# An antibody Fv against a DUF1653 protein from Megasphaera

A tyrosine on a helix of the target, the DUF1653 domain-containing protein from Megasphaera, lay where the two chains of a designed antibody Fv met. Aromatic side chains from both chains rested against it. Acidic residues shared its helix, while the nearby loops were rich in lysine and arginine.

Target sequence: MKHYNEYVDQRGWRYQAISMIGGEPYAICYQKKPGGGWHRMKQLMVRTTLAEAQQDLDEYAANKGWTGID

Starting design: VH: EVQLLESGGGLVQPGGSLRLSCAASGFTIIDSEMSWVRQAPGKGLEWVSSIFGSNSFTYYADSVKGRFTISRDNSKNTLYLQMNSLRAEDTAVYYCARFDDDYDDDHDEEDVWGQGTTVTVSS VL: QAVLTQPASLSASPGASASLTCTLRSGISVRFIIVYWYQQKPGSPPQYLLRYFNDYFKQQGSGVPSRFSGSKDASANAGILLISGLQSEDEADYYCMIIYKNIAVFGGGTKLTVL

The two are predicted to dock like this:
């Protein structure tokens, strides 16, 4: 499975795994507008490692057909 | 109060054309994923086509690609299905539907189906 | 290699429970997908029952009795519609649906008979 840092859906919403202050934990978040606030994607669990969070996002994005951005 | 009302069904010969309409009320179709789903007599539900997003992204089942065109007129809040080169296997009740696949905290809309309009393709 | 597989029929007694399964094909994990459920009675359009992603992201359709509920069986890669306290009016066809890569896909449907 290809790994991307960020995904974009057809509405133009952006999705990333975001590090909490102090490192852990990592949450999947989305941004509706460029420069707007980030919102936690509550359906995906918070993870202790970036790799776990990124894998969840990659798998979720594949199901949705989102566009990966490096 | 949210409603979908299909129209434009009828009897048509193979190779003919027909345009279906779906008038929406109680919500704005540009904000929703709008779909056509059909059901042949005695058969299950078959997705036909969807349109969504401000850029009008369109998707089609393989069985209708190149023959059917989904569109909408946002000023009339109406969804269309243009059906060309009709075949006997296109005979079905055609439903207009709104499906909500949103992850936004501000959306909690339920799915809505119309009552259907019948298309019969027969010589 | 259907994307969604439902048993063609299921029978259960009034007052019992029915567990209707919707199995996704290999390569599509039920874990990260919304499973939608519809009821259809003869001569009528499908009616929305509910959708289920997890216990924090789910929705019951308006007027749908609480005895209808959604869940998932991750080990079976399946969505589940549970109907408890079965009534004769629950006799109907039941369809599952998913939206996968922007394409809606329906299961073949399960005919539930209440005897």

All structures and binding changes here were computed rather than measured, and reflect how a structure prediction model rated each mutant's interface. Antibody residues are marked heavy or light, and unmarked residues belong to the target. Numbering runs sequentially along each chain and follows no antibody scheme.

## The helix end and the basic loops

The first mutant, light I33S/N102Y, altered two residues near the end of the target helix. Light I33 in CDR-L1 had grazed N63, and light N102 in CDR-L3 had only brushed Q10 and K64. The pair was predicted to bind more weakly than the starting design and was dropped. No reliable structure of the complex emerged, so the lost isoleucine and the added ring were both possible causes.

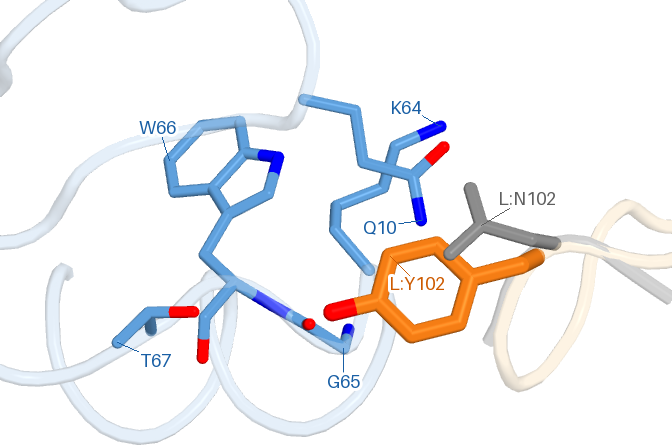
Light N102Y is laid onto the earlier design's pose near Q10, K64 and G65, with the old side chain gray, the new one orange and the target residues blue. In every panel, a dashed line is a polar contact in that particular model; some don't hold up in repeat predictions, and the text doesn't count them.

In the acidic CDR-H3, heavy D101S/D102K replaced aspartates that had formed salt bridges with K64 and R11, respectively. The change was predicted to be tolerated, with no real gain, and was not kept. Heavy S101 made a backbone hydrogen bond with K64, and heavy K102 lay against R11. Heavy D104 switched its salt bridge from K32 to R11, while heavy Y59 stopped packing against Q10. A loop with so many carboxylates could apparently let one stand in for another.

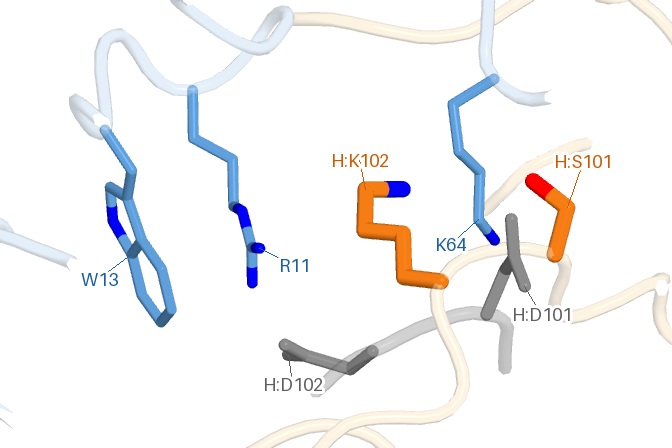
Heavy D101S/D102K is shown with R11, W13 and K64.

Light N54D put a charge on a CDR-L2 residue that had hydrogen-bonded to the backbone of Q43. It was expected to hurt and was set aside. The mutant could not be placed on the target with confidence. Aspartate lacks asparagine's hydrogen-bond donor and is harder to strip of water, so an unpaired charge at this edge may have been costly.

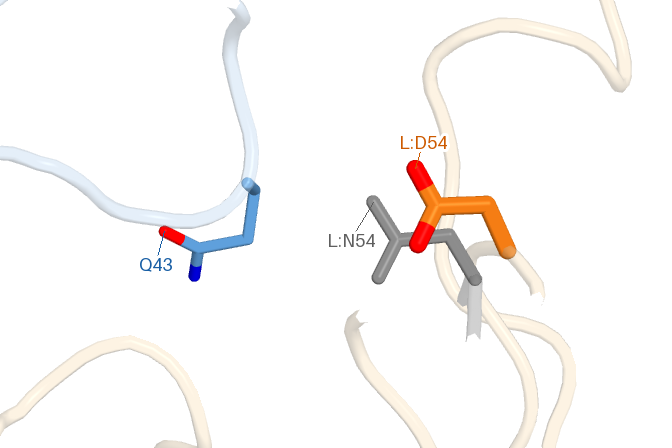
Light N54D is shown beside Q43.

Heavy D104E was next combined with light Y100D. The aspartate had rested on W13 and paired with K32, and the CDR-L3 tyrosine had covered N63. A predicted loss followed, leaving the starting design in place. Without a dependable structure, the effect of lengthening one acid could not be separated from that of trading a ring for another acid.

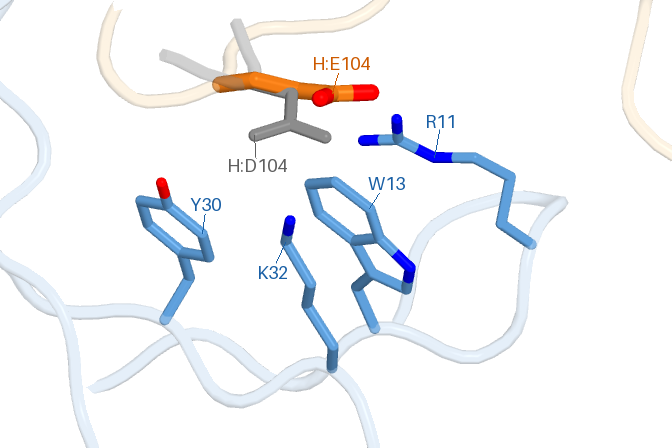
Heavy D104E is shown among R11, W13, Y30 and K32.

## The light chain along the helix

Light F32S/K101T changed two residues that met the helix directly. Light F32 had nestled against L44, D56, E59 and Y60, with a backbone hydrogen bond to N63, while light K101 had hydrogen-bonded to the backbones of A62 and N63. The mutations were predicted to destabilize the complex and were discarded. The new binding geometry was uncertain. Serine probably left the ring's broad footprint uncovered, although the threonine may have contributed too.

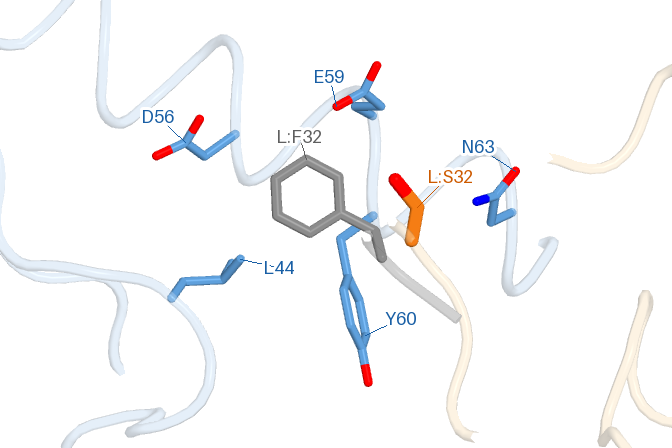
Light F32S is shown with L44, D56, E59, Y60 and N63.

Light F32W enlarged the ring that lay on that same patch around Y60. Predicted binding was about unchanged, and phenylalanine stayed. The tryptophan covered the same residues, extended to N63 and hydrogen-bonded to E59. Elsewhere, gains such as heavy Y103 against Y15 came with losses such as the salt bridge from heavy D102 to R11. The patch seemed to have room for a larger aromatic group, with the resulting adjustments roughly cancelling.

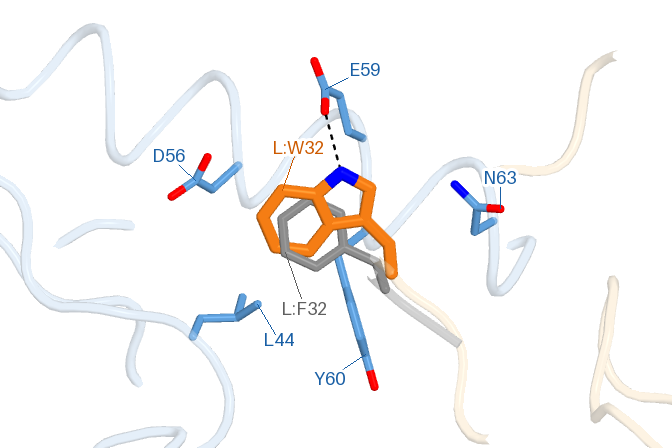
Light F32W is shown against L44, D56, E59, Y60 and N63.

Light Y100H exchanged the tyrosine over N63 for a smaller, more polar ring. This single mutation was predicted to be damaging and was not adopted. It yielded no trustworthy model of the complex. Together with the earlier mutant carrying aspartate here, it suggested that the flat amide of N63 was better matched by tyrosine's broad face.

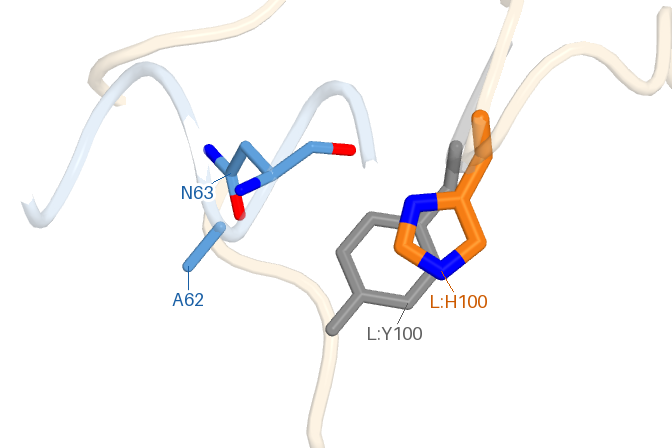
Light Y100H is shown near A62 and N63.

## The heavy chain around Q10, R11 and K64

Heavy D101E/D102F/Y103D/D108N rearranged the charges and rings of CDR-H3. Heavy D101 and heavy D102 had paired with K64 and R11. Heavy Y103 had leaned on Q43, Y60 and K64, hydrogen-bonding to Y60 and K64, and heavy D108 had made no lasting contact. The mutant was predicted to bind more tightly and became the best design so far.

Heavy D103 now held the salt bridge to K64, with a hydrogen bond to Y60 and a backbone hydrogen bond to Q43. Heavy E101 made a backbone hydrogen bond with K64, heavy F102 lay across Q10 and R11, and heavy N108 remained unengaged. Heavy D104 again moved from K32 to R11, light R31 gained a salt bridge to E59, and heavy Y59 let go of Q10. Glutamine and arginine offer flat groups on which a ring can pack, so the loop may have gained packing while still pairing R11 and K64 with acids. No single mutation could be credited.

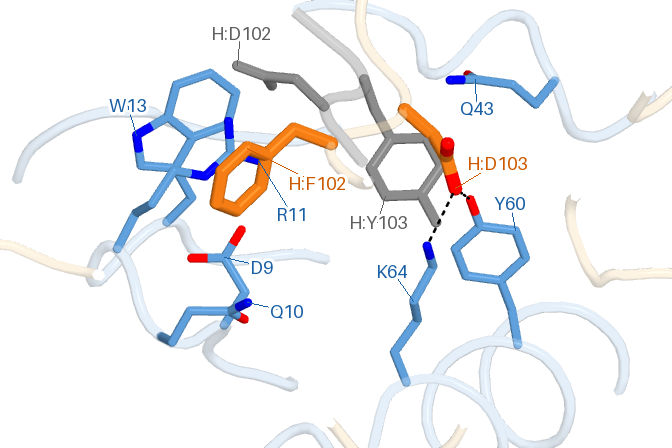
Heavy D102F/Y103D is shown with Q10, R11, Q43, Y60 and K64.

On this background, heavy F102S removed the ring from Q10 and R11, and light I33Y enlarged a side chain that by then rested on N63. The predicted loss was large, and neither mutation was retained. No convincing bound arrangement was found. Lost packing at R11, crowding at N63, or both could have been responsible.

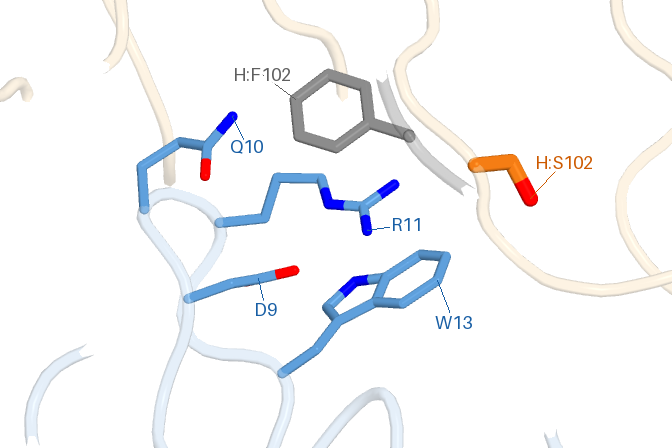
Heavy F102S is shown beside D9, Q10, R11 and W13.

Heavy S54P changed a CDR-H2 serine that had no consistent contact with the target. It was expected to help and was carried forward. The proline only just reached Q10, too little to explain the gain. Because proline restricts the backbone, it may have steadied the loop that presented heavy F52 and heavy F57 to the target.

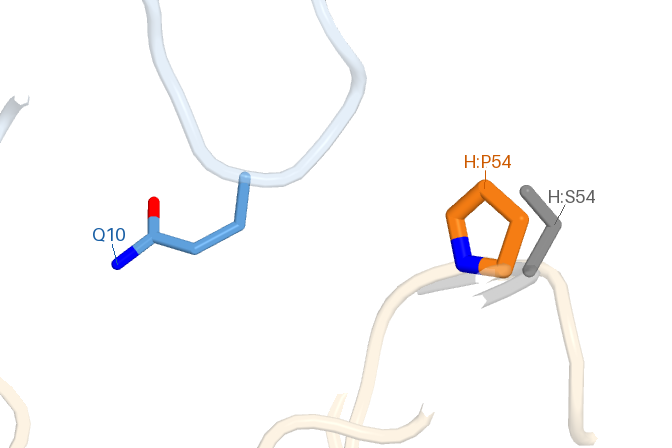
Heavy S54P is shown next to Q10.

## The acidic helix face and the Q43 loop

Light R31H replaced a CDR-L1 arginine that had formed salt bridges with D56 and E59 while lying near the like charge of R47. The mutant was predicted to bind more weakly than the best design so far, so arginine remained. Histidine, shorter and mostly uncharged, made no persistent contact. Pairing with the helix acids appeared to be worth more than relief from any repulsion by R47.

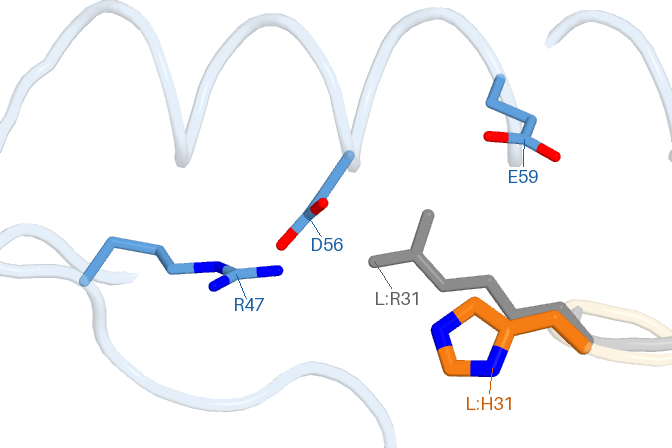
Light R31H is shown with R47, D56 and E59.

Heavy S32Y came together with light N54S. The CDR-H1 serine had no regular partner on the target, and the asparagine still bonded to the backbone of Q43. The pair was predicted to be advantageous, and both mutations joined the best design so far. Neither new residue touched the target steadily, so the contacts did not explain the gain. The asparagine's hydrogen bond was apparently dispensable here, which pointed to charge as the likelier trouble with light N54D.

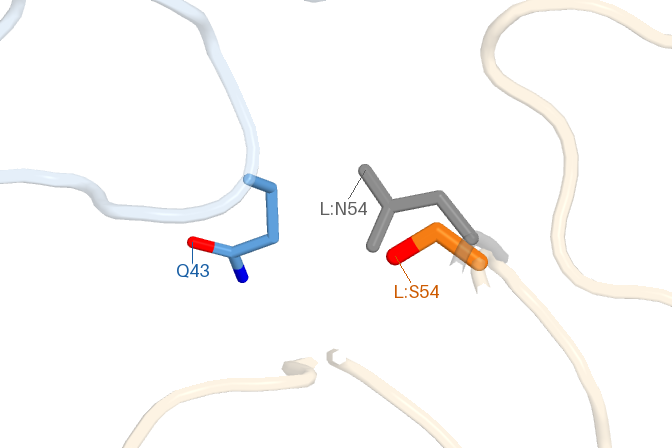
Light N54S is shown beside Q43.

Light F32V put a short, branched side chain in place of the ring spanning L44, D56, E59 and Y60. It was predicted to destabilize the complex severely and was rejected. Valine kept E59, Y60 and the backbone hydrogen bond to N63, but no longer reached L44 or D56. Heavy D105 gained a hydrogen bond to Y30, and heavy D103 recovered a salt bridge to K64 that had lapsed in the intervening models, yet these did not compensate. With tryptophan tolerated and the serine-containing mutant disfavored, the position seemed to need the reach of an aromatic ring.

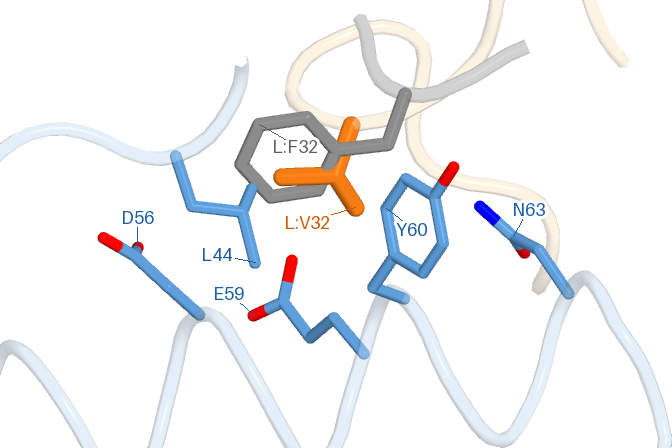
Light F32V is shown against L44, D56, E59, Y60 and N63.

## The loops flanking the helix

Heavy F102Y was combined with light S29Y/F53H/F57L. In the best design so far, heavy F102 had settled against D9, R11 and W66, and light S29 skimmed E59. In CDR-L2, light F53 lay on Q43 and Y60, and light F57 on K42 and Q43. The combination was expected to hurt greatly and went no further. Its position on the target could not be established. Weaker aromatic cover over Q43 was one plausible cause, but either new tyrosine might also have fitted poorly.

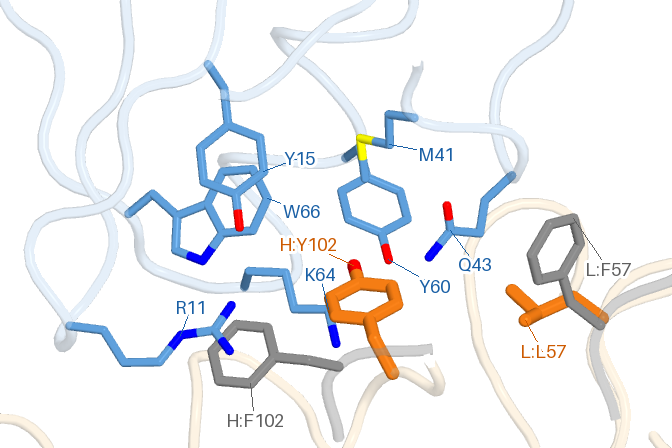
Heavy F102Y and light F57L are laid onto the earlier design's pose near R11, Y15, M41, Q43, Y60, K64 and W66.

Heavy E33L, at a CDR-H1 position without a stable target contact, was paired with light N102Q, where the asparagine had come to hydrogen-bond with Q10. The result was a predicted gain, and both were kept. Light Q102 lay against Q10 and hydrogen-bonded to the backbone of K64, while heavy L33 still had no steady partner. Heavy F102 added a backbone hydrogen bond to Q43, and heavy D103 regained its salt bridge with K64. The longer amide may have spanned the gap between Q10 and K64 better, or removing a charge may have settled the acidic CDR-H3. The two effects were not separated.

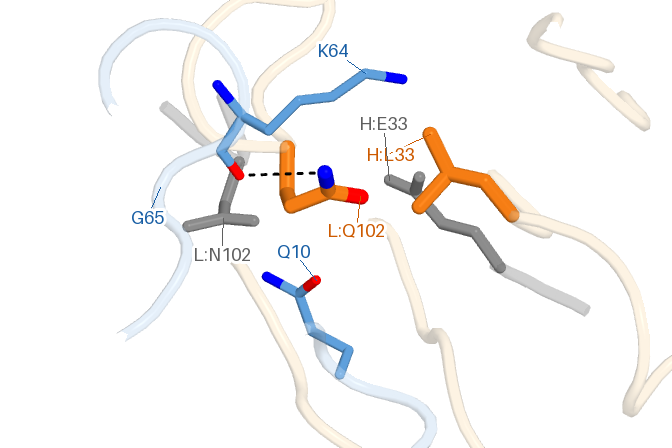
Light N102Q and heavy E33L are shown with Q10, K64 and G65.

## The interface as a whole

That mutant was the best design overall, carrying heavy S32Y/E33L/S54P/D101E/D102F/Y103D/D108N and light N54S/N102Q. It was predicted to bind far more tightly than the starting design, although its interface was modelled with only moderate confidence.

Final design: VH: EVQLLESGGGLVQPGGSLRLSCAASGFTIIDYLMSWVRQAPGKGLEWVSSIFGPNSFTYYADSVKGRFTISRDNSKNTLYLQMNSLRAEDTAVYYCARFDEFDDDDHNEEDVWGQGTTVTVSS VL: QAVLTQPASLSASPGASASLTCTLRSGISVRFIIVYWYQQKPGSPPQYLLRYFSDYFKQQGSGVPSRFSGSKDASANAGILLISGLQSEDEADYYCMIIYKQIAVFGGGTKLTVL

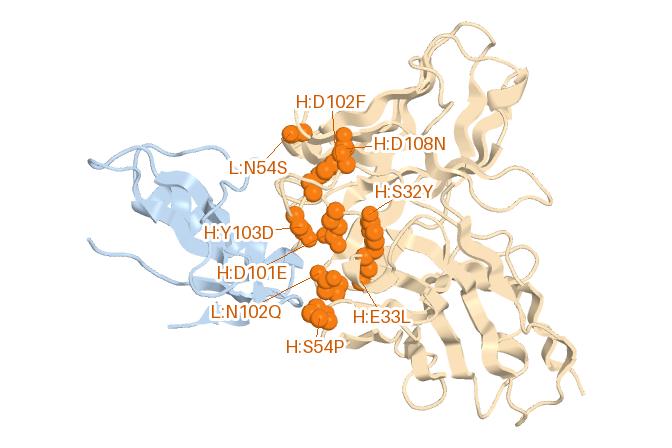
The whole final complex is shown with the target pale blue, the antibody pale orange and the side chains that differ from the start as orange spheres.

Along the target helix, the predictions favored a large aromatic side chain at light 32, reaching from E59 and Y60 to L44 and D56. They also favored arginine at light 31 to pair with D56 and E59, and tyrosine at light 100 over N63. Light K101 and light Q102 bonded to the backbone at the helix end, light I33 met N63, and light F53 and light F57 covered Q43, though none of these was varied alone.

Toward the basic residues, the predictions favored an acidic CDR-H3 with a ring set among the charges. In the final model, heavy E101 and heavy D103 paired with K64, heavy D104 with R11, and heavy D105 with K42. Heavy F102 ended against Q43, but its partners varied between models. Proline was preferred at heavy 54, where it finally rested on R11 beside the CDR-H2 aromatic residues at Q10.

The clearest changes to avoid were a small side chain at light 32, histidine at light 31 or light 100, and aspartate at light 54. Replacing light I33, heavy F102 or the CDR-L2 phenylalanines also accompanied predicted losses, although only in combination with other mutations.